# Binding a helical surface on a Vibrionales orphan protein

How can a binder cover exposed leucines and phenylalanines while also satisfying the charged and amide side chains among them? That is the problem posed by this largely helical site on an orphan protein from Vibrionales.

Target sequence: MKRRKDIFNAFFKAQDRFQLAAPSGFEPDVIHDYIHWGMVLSSSYEHEAEDENLLLCELFLRQVYFHLLEAIQDPTRTRTFRRVCLDSVHTPLFCLKRYYYQFEHGDVKFLQLQQQLRLIQTFLD

Starting minibinder, 94 residues: MREEIRRELRKNIKLRLKVDQKIIKTVPKMENGEDPKTAFEKFFKFLESIAPDSPEISKSFEFISKVALKSGRPLAGIEIIVDKIREYLEEKFR

All structures and binding effects described here are inferred by computation, and none is measured. The binder meets the target through its helices 1 and 4. Each variant makes one or two swaps in the reference, the best binder so far.

## Along helix 1

What follows from K to A at position 29, where the lysine has no lasting target contact?

The swap is expected to enhance affinity, and this variant becomes the reference. A29 has no lasting contact either, so the contacts do not explain the gain.

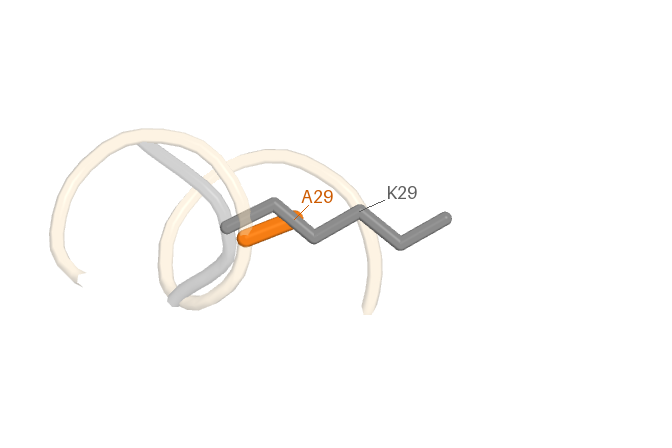
K to A at position 29, with the old side chain gray and the new one orange; target residues, blue in other close-ups, are too distant to draw. Dashes in these pictures mark polar contacts in a single prediction; the description keeps to bonds found in a majority of the models.

Binder K14 only grazes target E70. What does K to R at position 14 do?

Predicted binding is about the same, and the reference stands. R14 forms a salt bridge with target E70, which may only repay the cost of drawing both charges away from water.

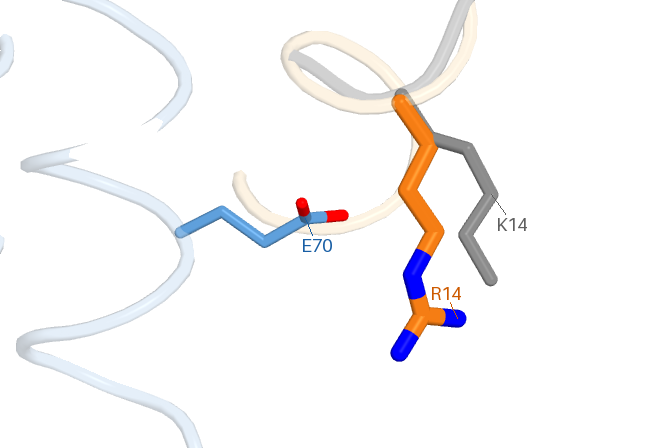
K to R at position 14, beside target E70.

Binder I24 rests against target F12, L59, F60 and Q63. How does I to M at position 24 fare?

It is computed to be unfavorable, so isoleucine stays. M24 touches the same residues, but packing shifts elsewhere and hydrogen bonds to target Q63 and Q15 disappear. The stiffer, branched isoleucine may seat the helix better.

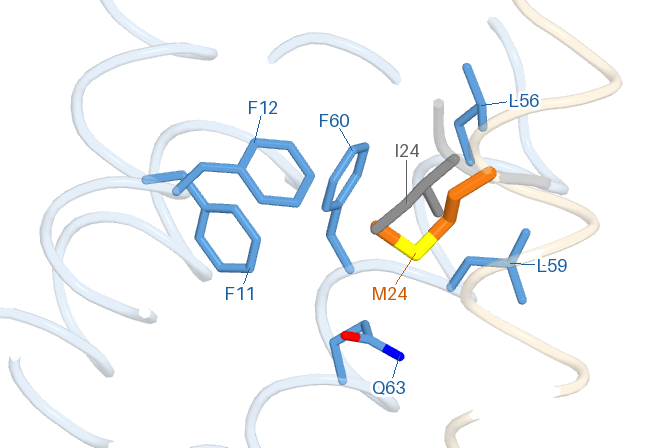
I to M at position 24, among target F12, L59, F60 and Q63.

Binder R16 lies on target F66, near the like charge of target R62. What about R to K at position 16?

Expected affinity hardly moves, and the swap is not kept. K16 still meets target F66 and hydrogen bonds to Q116, but lost binder contacts with target F12 and Q15 may offset that.

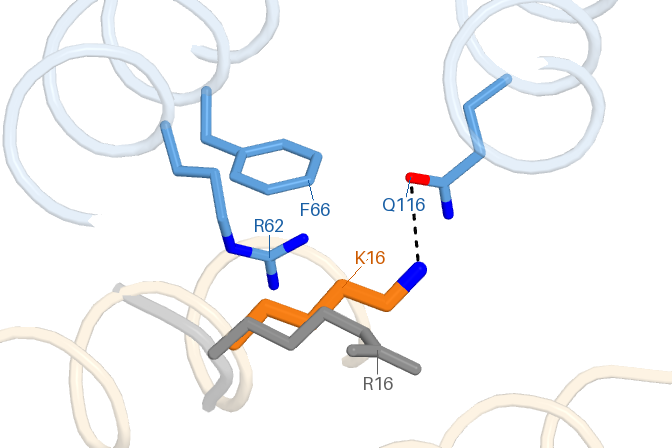
R to K at position 16, with target R62, F66 and Q116.

Binder R10 leans on target Q73. What comes of R to K at position 10?

Predicted binding is stronger, giving a new reference. K10 keeps both the charge and the contact, leaving the reason for the gain unclear.

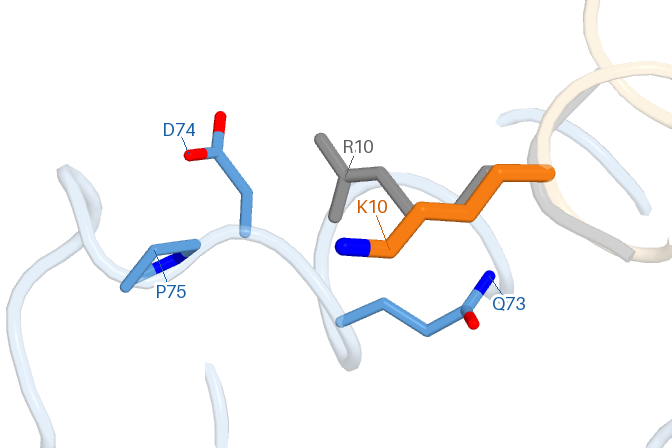
R to K at position 10, near target Q73, D74 and P75.

How does R to Y at position 16 fare, replacing the arginine beside target F66 and R62?

This swap is expected to hurt and is dropped. Y16 keeps the contact with target F66 and removes the nearby like charge, so the loss has no obvious cause there. A rigid ring may fit these surroundings less easily than a flexible chain.

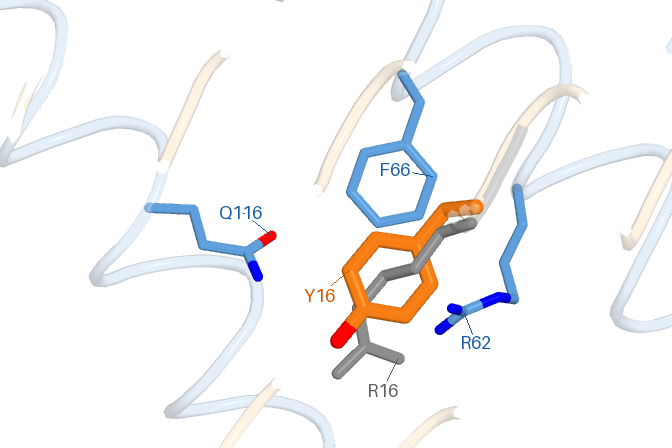
R to Y at position 16, with target R62, F66 and Q116.

Binder I13 touches target F66 and L69, while binder P28 touches target F8 and L56. What happens with I to T at position 13 plus P to L at position 28?

The pair is expected to enhance affinity greatly, and both swaps enter the reference. T13 lies against target L69 and E70 and hydrogen bonds to Q73 and Q116, while binder L28 touches target F8. A hydroxyl plausibly suits the two amides, and removing proline may steady the helix, but neither swap is tested alone.

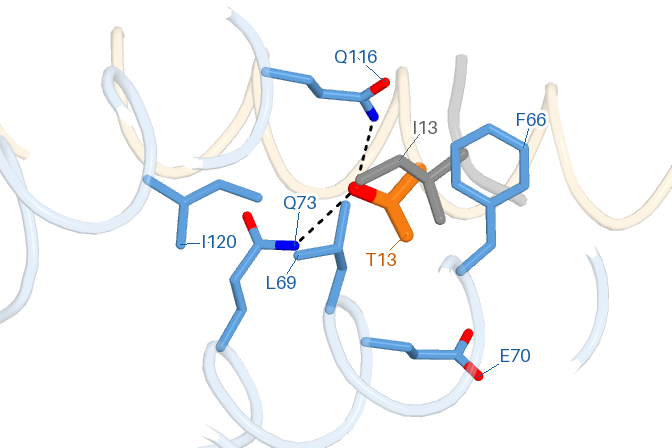
I to T at position 13, among target F66, L69, E70, Q73 and Q116.

## The target's C-terminal end and the binder's helix 4

Binder R6 touches target F123, hydrogen bonds to its backbone and pairs with D125; binder D83 pairs with target K109. What is the effect of R to N at position 6 with D to Q at position 83?

The computed effect is neutral, so the reference stays. Both salt bridges vanish, while N6 retains the contacts with target F123. Those charge pairs may add little.

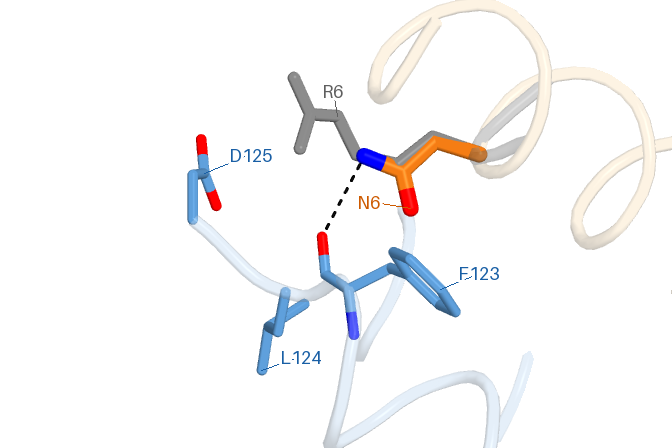
R to N at position 6, near target F123, L124 and D125.

Binder I5 sits against target F123. Does I to M at position 5 matter?

Predicted affinity is essentially unchanged, and I5 remains. Methionine meets the same ring, which seems to accept different nonpolar shapes.

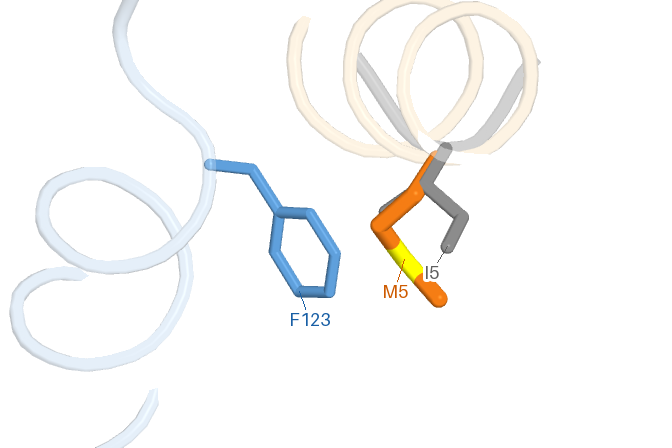
I to M at position 5, beside target F123.

On helix 4, binder E90 contacts target Q112. What does E to Y at position 90 bring?

No clear change in binding is expected, and the swap is set aside. Y90 also contacts target Q112, apparently finding no further partner for its ring.

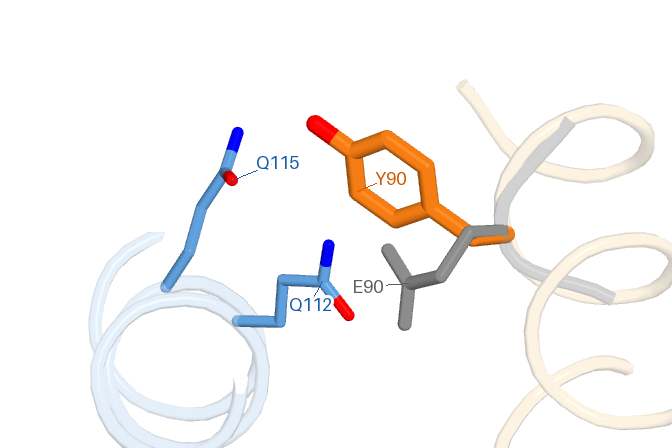
E to Y at position 90, with target Q112 and Q115.

## The middle and ends of helix 1

Binder R16 rests on target F66, and binder I85 has no persistent target contact. What results from R to Y at position 16 with I to A at position 85?

The combination is expected to reduce affinity and is discarded. Y16 stays on target F66, A85 gains no partner, and binder T13 loses its hydrogen bond to target Q116. The result resembles that of tyrosine alone, leaving alanine's share unknown.

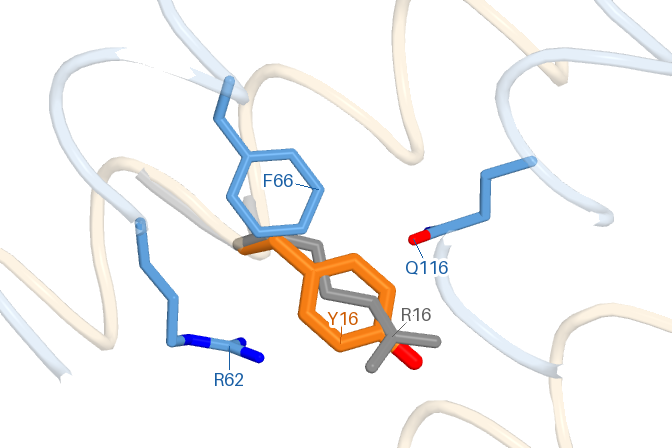
R to Y at position 16, near target R62, F66 and Q116.

Binder I5 touches target F123, and binder E31 hydrogen bonds to target N53. How about I to V at position 5 with E to I at position 31?

Modelled binding stays level, and neither swap is adopted. V5 still reaches target F123, whereas I31 only brushes target N53 and L56. The hydrogen bonds to target N53 and, from binder T13, to Q116 are lost, suggesting that neither is essential.

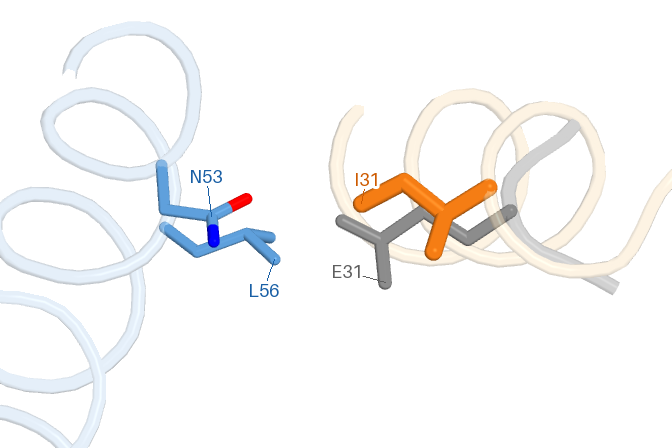
E to I at position 31, beside target N53 and L56.

Binder R16 and I23 contact target F66 and L59, respectively. What happens when R to Y at position 16 accompanies I to A at position 23?

Predicted binding roughly matches the reference, which is retained. Both new residues keep those partners. Binder T13 loses its bond to target Q116, while binder E90 gains one, and new packing appears on target R62 and L55. The smaller alanine may allow an adjustment that offsets tyrosine's cost.

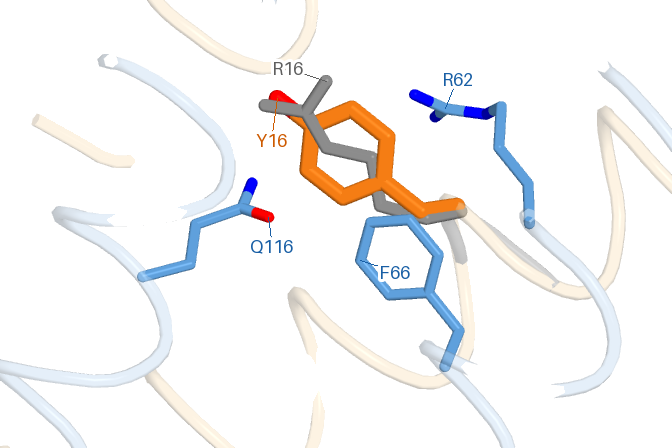
R to Y at position 16, alongside target R62, F66 and Q116.

Binder L9 nestles against target L119, I120 and F123, and binder K10 contacts target Q73. What follows from L to G at position 9 with K to R at position 10?

Together they are computed to make little difference and are not carried forward. G9 gives up the nonpolar contacts and just skims target Q73, R10 keeps lysine's contacts, and binder T13 loses its bond to target Q116. The contacts do not explain why these losses are tolerated.

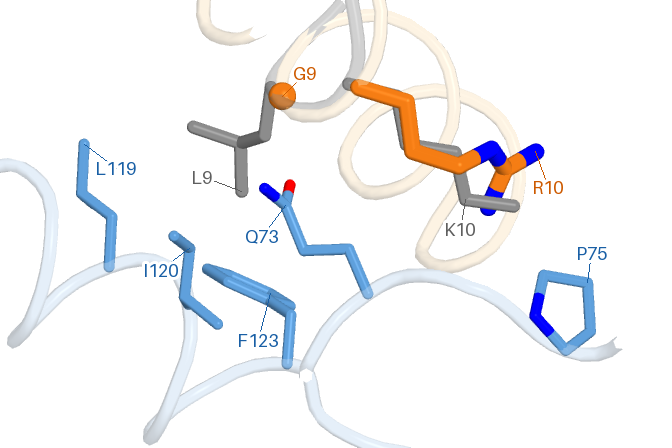
L to G at position 9 and K to R at position 10, with target Q73, L119, I120 and F123.

## The two edges of the site

Binder R6 engages target F123 and D125, while binder L75 grazes target N53 and L55. How does R to K at position 6 fare with L to Q at position 75?

Expected affinity is similar, and the reference holds. K6 keeps only the packing against target F123, and Q75 hydrogen bonds to target N53. The changes may cancel, or each may be small.

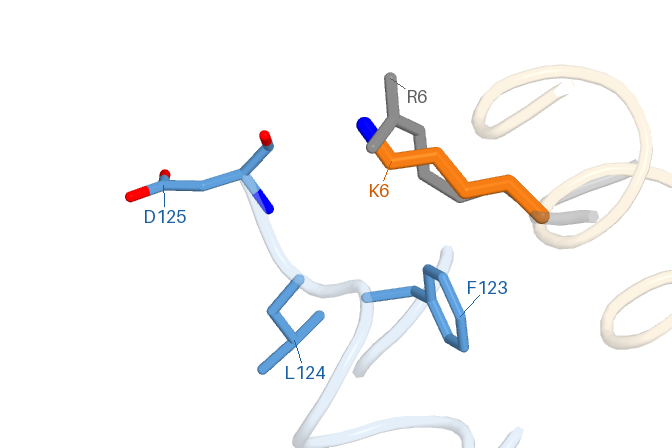
R to K at position 6, near target F123, L124 and D125.

Binder R2 touches target F123 and hydrogen bonds to the backbone of T122; binder L28 touches target F8. What comes of R to V at position 2 with L to I at position 28?

Predicted binding is much weaker, and both swaps are rejected. V2 and I28 still meet their respective rings, but the bond to target T122 is gone. That loss, or the poorer helix preference of β-branched side chains, could be responsible; the two swaps cannot be separated.

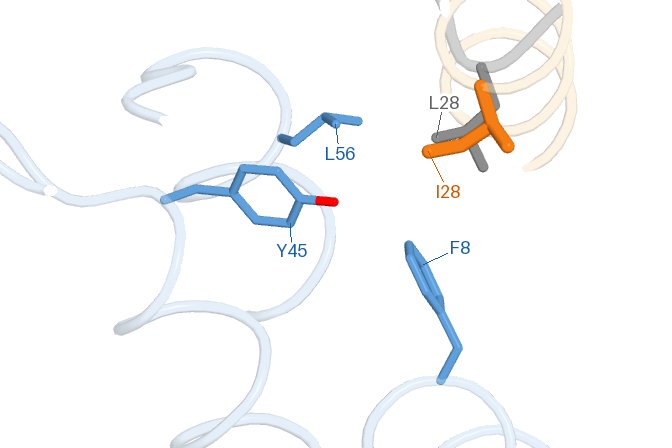
L to I at position 28, among target F8, Y45 and L56.

What does R to K at position 6 do alone, given arginine's contacts with target F123 and D125?

It is expected neither to help nor to hurt, so R6 stays. K6 retains only the salt bridge to target D125. Binder R2 shifts its hydrogen bonding from the backbone of target T122 to that of F123 and L124, perhaps compensating.

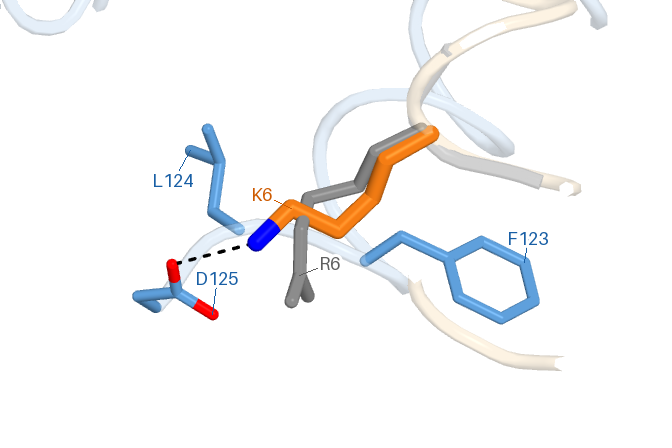
R to K at position 6, with target F123, L124 and D125.

## The charges around target R62

Binder D20 touches target L59 and pairs with R62; binder R86 pairs with target E58 and lies against R62. What is the effect of D to E at position 20 with R to N at position 86?

This variant is computed to be strongly unfavorable and is not kept. E20 preserves the bridge to target R62, but N86 loses the one to target E58 and barely reaches R62 and K109. Some distant contacts with target F123 and D125 also vanish. The missing bridge is a plausible cause, though the longer glutamate could also displace the helix.

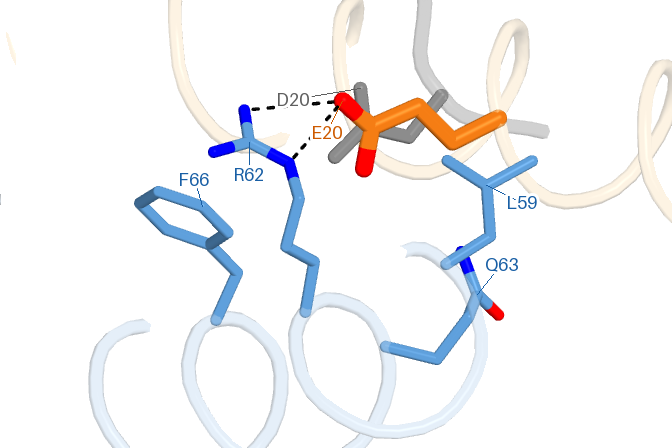
D to E at position 20, among target L59, R62, Q63 and F66.

## What this target wants from a binder

The best design overall: MREEIRRELKKNTKLRLKVDQKIIKTVLAMENGEDPKTAFEKFFKFLESIAPDSPEISKSFEFISKVALKSGRPLAGIEIIVDKIREYLEEKFR

It carries K to A at position 29, R to K at position 10, I to T at position 13 and P to L at position 28. Its predicted binding is far stronger than that of the starting design, and its interface is modelled with confidence.

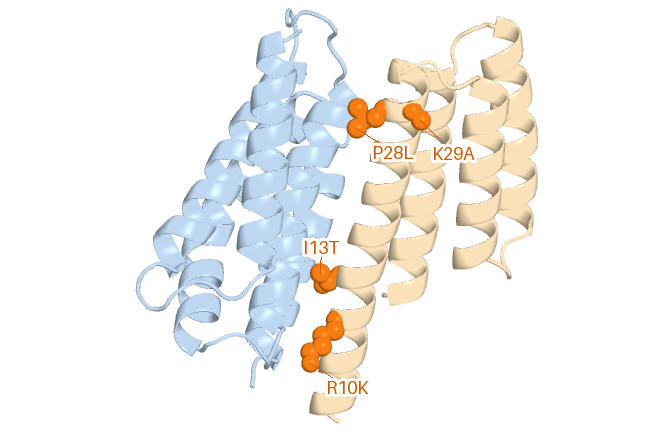
The final complex, with the target pale blue, the binder pale orange and the side chains that differ from the start as orange spheres.

The predictions favor a long binder helix with a nonpolar stripe, where L17, I23, I24, V27 and L28 cover target F66, L59, F60, L56 and F8. Threonine at position 13, between two target glutamines, together with leucine at position 28 gives the largest predicted gain. Binder K10 and A29 are also favored, for reasons the contacts leave open.

Around that stripe, the favored design keeps binder R2 near the target's C-terminal backbone, and binder D20 and R86 opposite target R62 and E58. Position 16 accepts a flexible arginine or lysine. Positions 5, 6, 14 and 90 tolerate the swaps tried, and an added salt bridge does not guarantee stronger predicted binding.

The predictions argue against methionine at position 24 and against tyrosine at position 16, which breaks even only alongside A23. Most of all, they disfavor pairing binder V2 with I28, or E20 with N86.